Q: A tryptophan on one of the target's strands meets the long loop of an 85-residue minibinder. The target is an 8-oxo-dGTP diphosphatase from Bacillales.

Target sequence: MSEQITYKIWTVCMVQKGDEVLLLNRQHDDFKGFIPPGGKVDFPESIAEGAIREVKEETGLTVRNLVYKGLYEYVNPVRKKRYMIYNYITDDFTGELIEHSKEGKPSWIKISEAMHLPMQHSIRRRFPLFFEEGTFEIHVEWDEANNREGDVSIKRT

Starting binder: SEEEEKARALARAQQLQALIPRFETMNTEEKKAAMRRYQAAWSKANGRGDPPFSPSGRTDFDEDDIEDFHEYLTQQAAINLRRAQ

Predicted structure:
Amino acid sequence: MSEQITYKIWTVCMVQKGDEVLLLNRQHDDFKGFIPPGGKVDFPESIAEGAIREVKEETGLTVRNLVYKGLYEYVNPVRKKRYMIYNYITDDFTGELIEHSKEGKPSWIKISEAMHLPMQHSIRRRFPLFFEEGTFEIHVEWDEANNREGDVSIKRT
Amino acid sequence: SEEEEKARALARAQQLQALIPRFETMNTEEKKAAMRRYQAAWSKANGRGDPPFSPSGRTDFDEDDIEDFHEYLTQQAAINLRRAQ
Repeated sequence: MSEQITYKIWTVCMVQKGDEVLLLNRQHDDFKGFIPPGGKVDFPESIAEGAIREVKEETGLTVRNLVYKGLYEYVNPVRKKRYMIYNYITDDFTGELIEHSKEGKPSWIKISEAMHLPMQHSIRRRFPLFFEEGTFEIHVEWDEANNREGDVSIKRT
Repeated sequence: SEEEEKARALARAQQLQALIPRFETMNTEEKKAAMRRYQAAWSKANGRGDPPFSPSGRTDFDEDDIEDFHEYLTQQAAINLRRAQ
């Protein structure tokens, strides 16, 4: 009897204003890192609807006209889990930033400065690809036996 | 050396075997707090990429995340016990 494969759908939406992007400064644990708005996609919303909802919840902004940038997959073959993170970018927004969210304080940060901020590994890996034309597909396999990343594939599509 | 690797594996297995039953007795909020501490220690100590129980790096854990963490701990305990033999 084969076990079921678990799929988890996440989204990230980079919001850009000129040469600045909207990032959240995490204030919830010992590790401080910057992340774009995003989160888990709630059934039965579309992935884009989830991205819009998460931006509103975490930043206060209402976004439109999302441009798809790519898929980031994180796969654990031992535990039969696949995380699928759909990535978007937009410069079409209205509203005012909230002071704080659960994931940190939203702030406009120059792209040139943001590239040097602390970020989670998967975010740093993707960050420059948001600003290139075209889309990306990234596939990361977890090596459970060695407790680290195994094979990594990065493709421009 | 092989003997040093087995000793490290045994130590890790023993740590995990002590943690798992404590984690299982925690309530939901205690479990989430324990996971945040583990994630913070992960980020400082290893540089191995994001933890497999939170590949997004986010700390707004839900029941699925709690189950993933429990599976991760259990699998790592089994792996390290095997290496210690």

What holds them together?

A: That tryptophan, target W10, touches binder S56 and R58. Nearby, acidic binder residues pair with target K8, K40 and K81, and the binder's third helix runs past target E144 to N147. All structures and outcomes here are computed, not measured. Each variant is built on, and compared with, the best design so far.

Q: What do P51L and Q75N do?

A: Loop residue P51 only grazes target Y74, and Q75 in helix 3 rests against target V78 and E144. The variant scores above the start, and both substitutions are carried forward. The L51 backbone hydrogen-bonds to Y74, and N75 to E144. Either new bond could explain the gain.

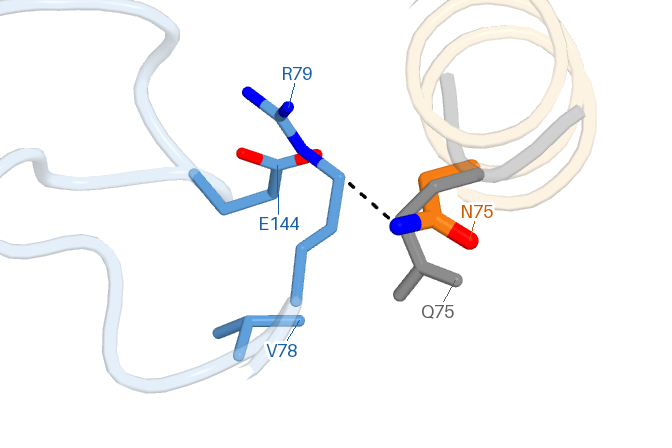
Q75N near target V78, R79 and E144, with the old side chain gray, the new one orange and target residues blue. In every panel, a dashed line is a polar contact in that particular model; the discussion ignores those that don't recur across predictions.

Q: What about G49N, P52Y and G57E in the loop?

A: G49 skims target Q120 and H121, P52 contacts target R79 and W142, and the G57 backbone bonds to target R26. The predicted effect is strongly negative. N49 reaches target F31 and E57 pairs with target R126, but the backbone bonds to R79 and R26 disappear, as does binder R48's to H121. The loop may rearrange to fit the larger side chains.

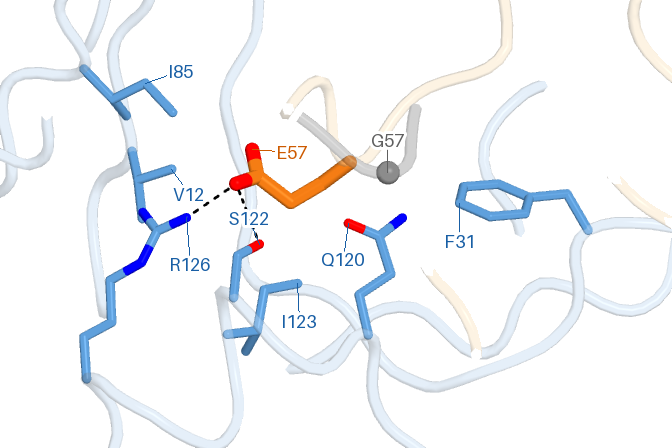
G57E with target Q120, S122, I123 and R126.

Q: And N75D?

A: N75 hydrogen-bonds to target E144. Aspartate underperforms in silico. It touches target R79 but puts a negative charge beside E144, so a hydrogen bond has probably been traded for repulsion.

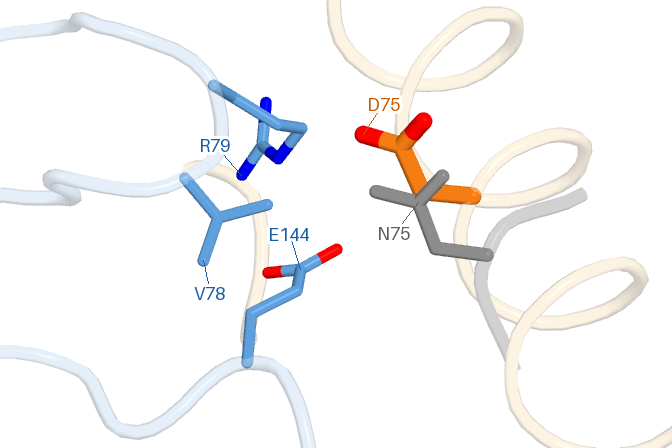
N75D beside target V78, R79 and E144.

Q: How does R58L fare?

A: R58 reaches from the loop past target W10, forming a salt bridge with target E58 and bonds to the target backbone at P36 and G38. The variant scores about level, so arginine stays. L58 lies against target W10 and Y83, and that hydrophobic contact may offset the lost polar bonds.

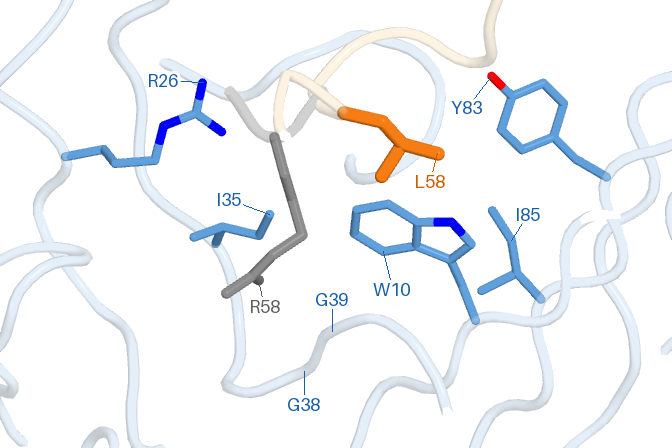
R58L among target W10, I35, G38 and Y83.

Q: What happens with S56D?

A: S56, in the loop, touches target W10. The predicted effect is positive, and D56 is kept. It hydrogen-bonds to target S122, meets I123 and forms a salt bridge with R126. A carboxylate seems to suit this target helix, which offers both hydrogen-bond donors and a positive charge.

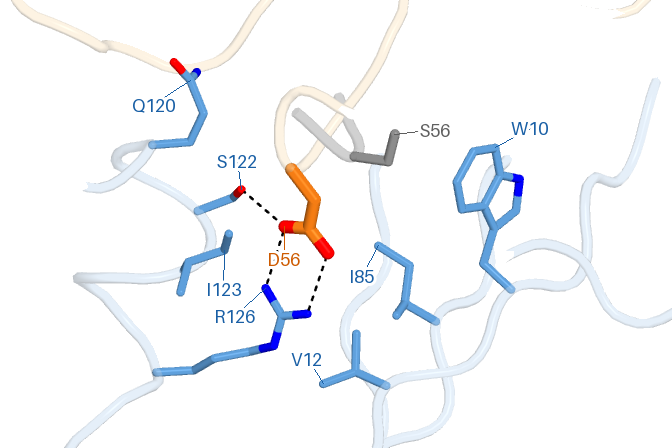
S56D with target W10, S122, I123 and R126.

Q: What of R48L, D64E and Y72Q together?

A: Loop residue R48 bonds to the target backbone at K32 and H121 and lies along P118 to Q120. In helix 3, D64 pairs with target K8, and Y72 contacts target R79 and N147. This scores below the best design so far. L48 loses the K32 bond, E64 touches K8 without a salt bridge, and Q72 still bonds to N147. Several loop backbone bonds also go, so the cost may be shared.

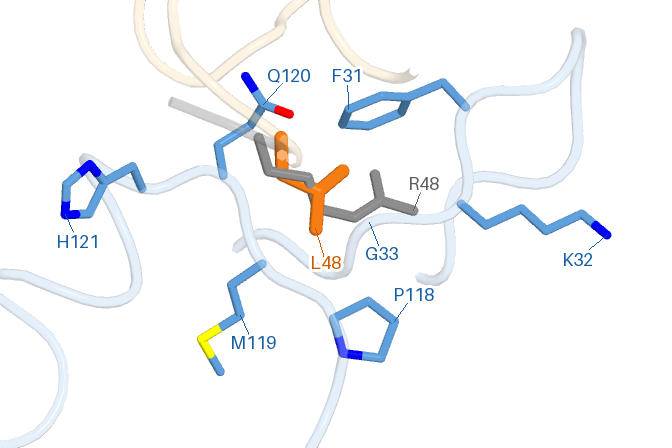
R48L near target K32, P118, M119 and H121.

Q: And P52G alone?

A: P52 leans on target W142, while its backbone bonds to target R79. The predicted effect is negative. Glycine keeps the bond but leaves W142. The lost ring contact, or a floppier loop, could be responsible.

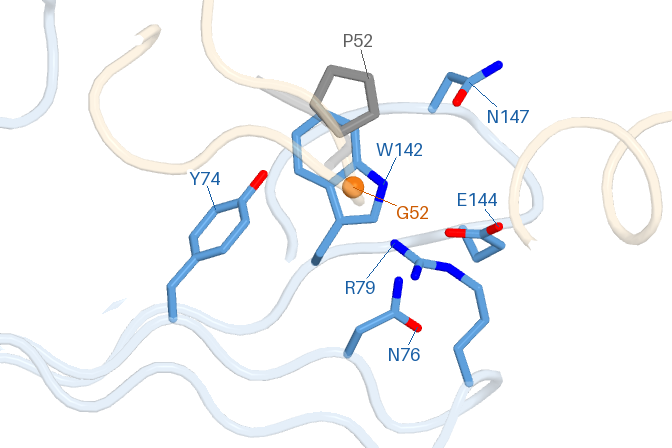
P52G beside target Y74, R79 and W142.

Q: How do R48M and Q76S compare?

A: R48 spans target K32 and P118 to H121, while Q76 in helix 3 touches target N147 and bonds to the E144 backbone. The pair underperforms in silico. M48 keeps much of arginine's contact but not the K32 bond, and S76, probably too short, has no lasting partner. Either loss may matter.

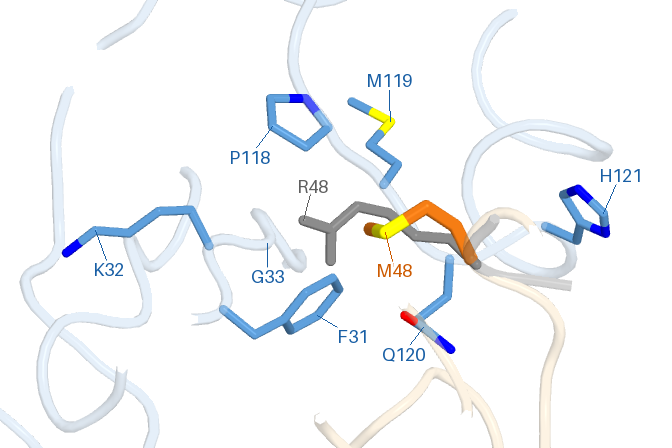
R48M with target F31, K32, P118 and H121.

Q: What follows from P52R, D62G and Q76R?

A: P52 contacts target R79 and W142, loop residue D62 pairs with target K8 and K40, and Q76 meets target E144 and N147. The variant scores below the best design so far. R76 adds a bond to the target A145 backbone, but R52 loses the R79 bond and G62 has no salt bridges. Those losses plausibly outweigh the addition.

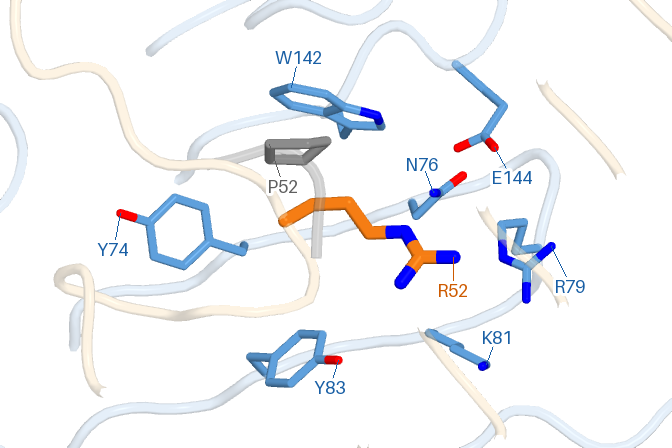
P52R near target R79, K81 and W142.

Q: What about R12M and R83K?

A: R12 in helix 1 makes no stable target contact, and R83 in helix 3 bonds to target A145 and N146. The predicted effect is roughly neutral, and neither substitution is kept. M12 also stays off the interface, while K83 retains only the A145 bond, suggesting that the N146 bond matters little.

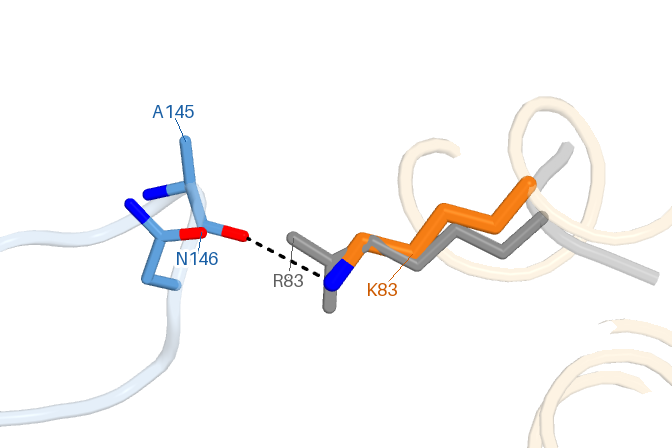
R83K beside target A145 and N146.

Q: And W42Y, R48G and P52G?

A: W42 in helix 2 sits against target W142 and N147. R48 spans target K32 and P118 to H121, and P52 contacts target R79 and W142. This variant outperforms the best design so far in silico, and all three are carried forward. Y42 keeps the W142 contact and bonds to the N147 backbone. G48 retains the backbone bond to H121, G52 makes little contact, and binder L51 now meets W142. Since P52G alone is unfavorable, the gain presumably comes from the other substitutions or from the combination.

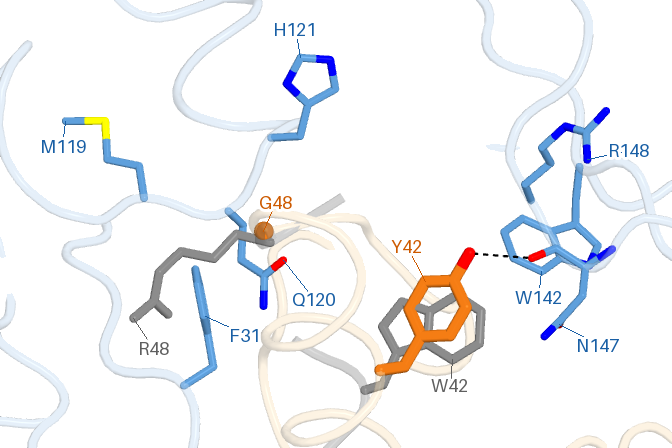
R48G and W42Y with target H121, W142 and N147.

Q: What does G57K do?

A: G57 bonds through its backbone to target R26. Lysine scores below glycine. It keeps that bond and reaches target F31 and Q120, but binder S43 loses its own bond to Q120. Crowding, or a backbone shape that favors glycine, may be the cause.

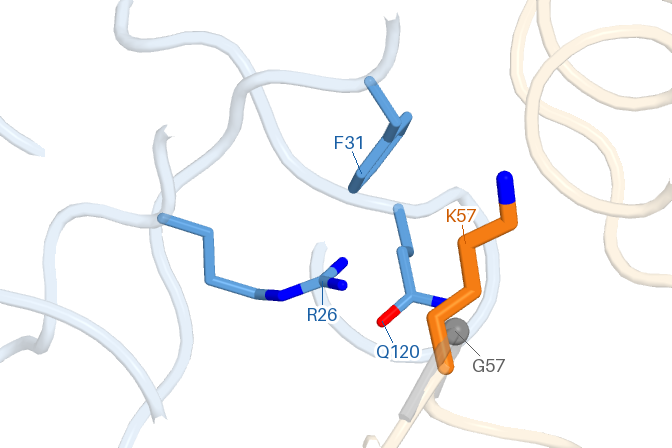
G57K near target R26, F31 and Q120.

Q: How about D65W?

A: D65 in helix 3 forms salt bridges with target K8 and K81 and a hydrogen bond with Y83. The variant underperforms by a wide margin in silico. W65 settles against target W10 and Y83, but aromatic contact apparently cannot replace an acid between these lysines.

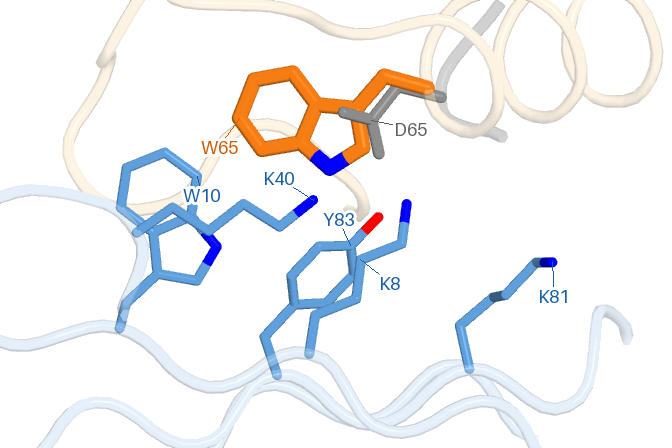
D65W among target K8, W10, K81 and Y83.

Q: And S43F with R58S?

A: S43 in helix 2 touches target F31 and bonds to Q120, while R58 has its network around target W10, G38 and E58. The predicted effect is negative. F43 touches the same neighbors without the hydrogen bond, and S58 retains only W10. Given that leucine is tolerated at 58, serine may be too small, though F43 could also carry the cost.

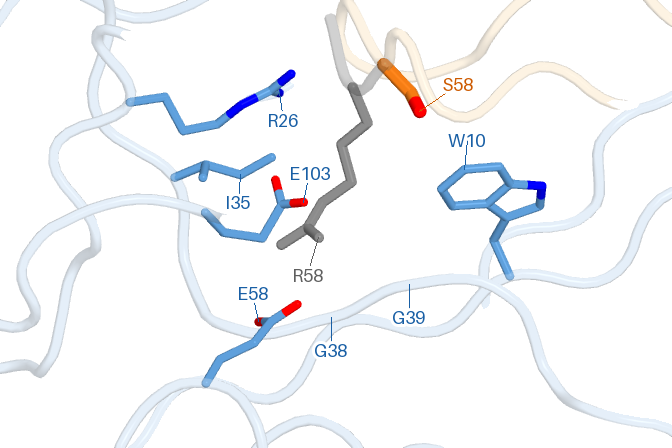
R58S with target W10, G38, E58 and E103.

Q: What comes of D50R and D68S?

A: Loop residue D50 hydrogen-bonds to target S122, and D68 in helix 3 pairs with target R79 and K81. This scores far below the best design so far. R50 hardly reaches the target, and S68 bonds to R79 but cannot form salt bridges. Removing both acids probably loosens separate anchors, in unknown proportion.

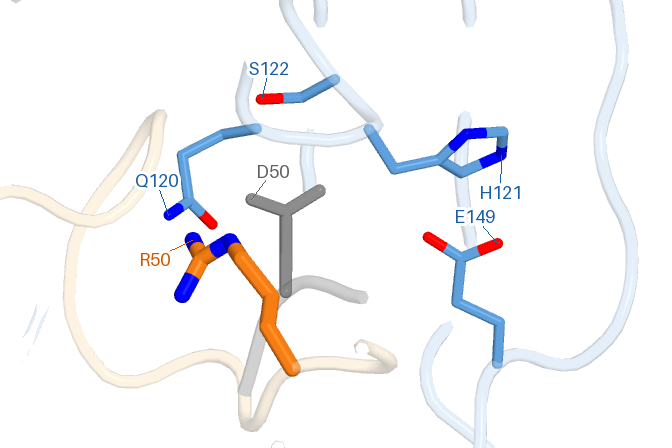
D50R beside target Q120, H121, S122 and E149.

Q: How do P55V, D68L and R83M fare?

A: Loop residue P55 nestles against target W10, Y83 and I85. D68 pairs with target R79 and K81, and R83 bonds to target A145 and N146. Together they underperform in silico. V55 exchanges W10 for target Y74, L68 merely touches K81, and M83 disengages. The missing charge at 68 is a likely contributor, though it is not isolated.

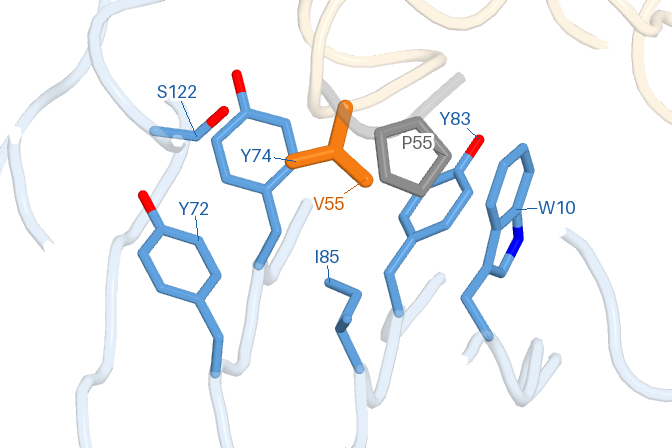
P55V among target W10, Y74, Y83 and I85.

Q: What about Q76Y?

A: Q76 bonds to the backbone of target E144 and touches N147. Tyrosine scores below glutamine. It bonds to N147 instead, and binder N75 also loses its E144 bond. The ring may disturb how helix 3 sits there.

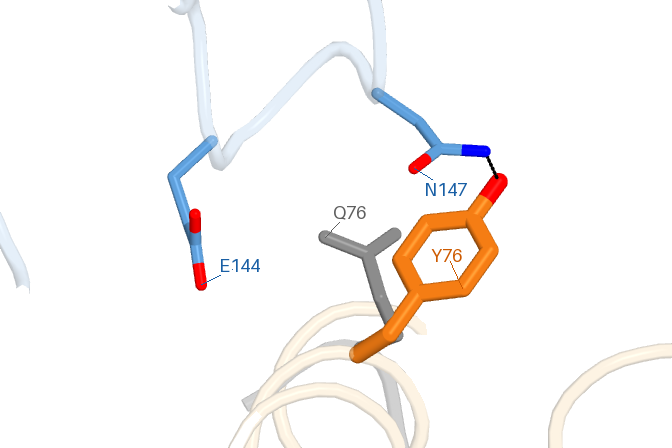
Q76Y with target E144 and N147.

Q: And K44H, D56F and D65Y?

A: K44 in helix 2 touches target F31, D56 engages target S122 and R126, and D65 pairs with target K8 and K81. The predicted effect is large and negative. H44 loses contact, F56 lies against target I85 and I123, and Y65 meets target W10 and Y83. As with D65W, replacing salt bridges with aromatic contacts is the likely problem.

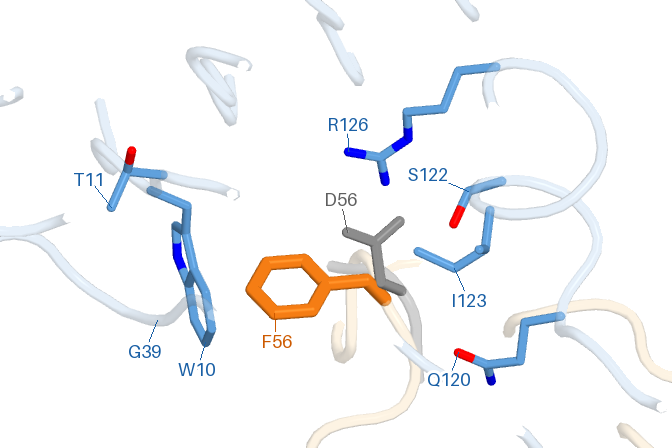
D56F near target W10, S122, I123 and R126.

Q: Which design is best overall?

A: The one carrying W42Y, R48G, P51L, P52G, S56D and Q75N. It scores far above the start, and its interface is predicted with confidence.

Final binder: SEEEEKARALARAQQLQALIPRFETMNTEEKKAAMRRYQAAYSKANGGGDLGFSPDGRTDFDEDDIEDFHEYLTNQAAINLRRAQ

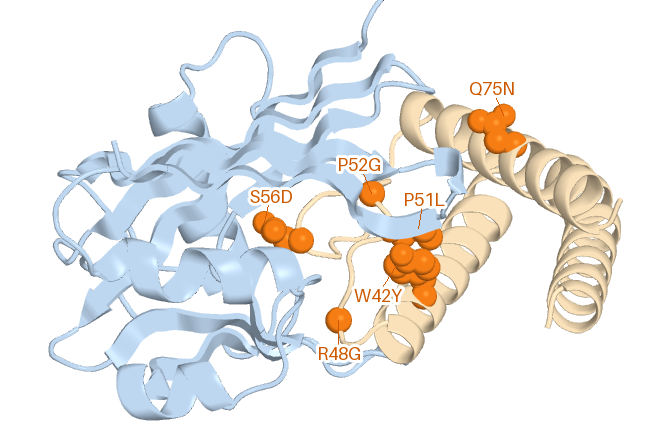
The final complex, with the target pale blue, the binder pale orange and side chains that differ from the start as orange spheres.

Q: So what does this target want from a binder?

A: The predictions chiefly favor well-placed acids. The clearest cases are binder D56 at target S122 and R126, and binder D65 at target K8 and K81. Combined substitutions also support binder D50 at target S122, and binder D62 and D68 along the target's basic patch. Opposite target E144, they favor neutral amides, binder N75 and Q76.

The preferred loop bonds to the target through its backbone at G48, L51 and G57. It covers target W10 with binder P55 and a sizeable side chain at 58, where arginine and leucine score alike. Binder Y42 and L51 cover target W142, although Y42, G48 and G52 are supported only as a set.

The predictions disfavor replacing the anchoring acids, especially with aromatics, as well as an acid at binder position 75, a long side chain at 57 or tyrosine at 76.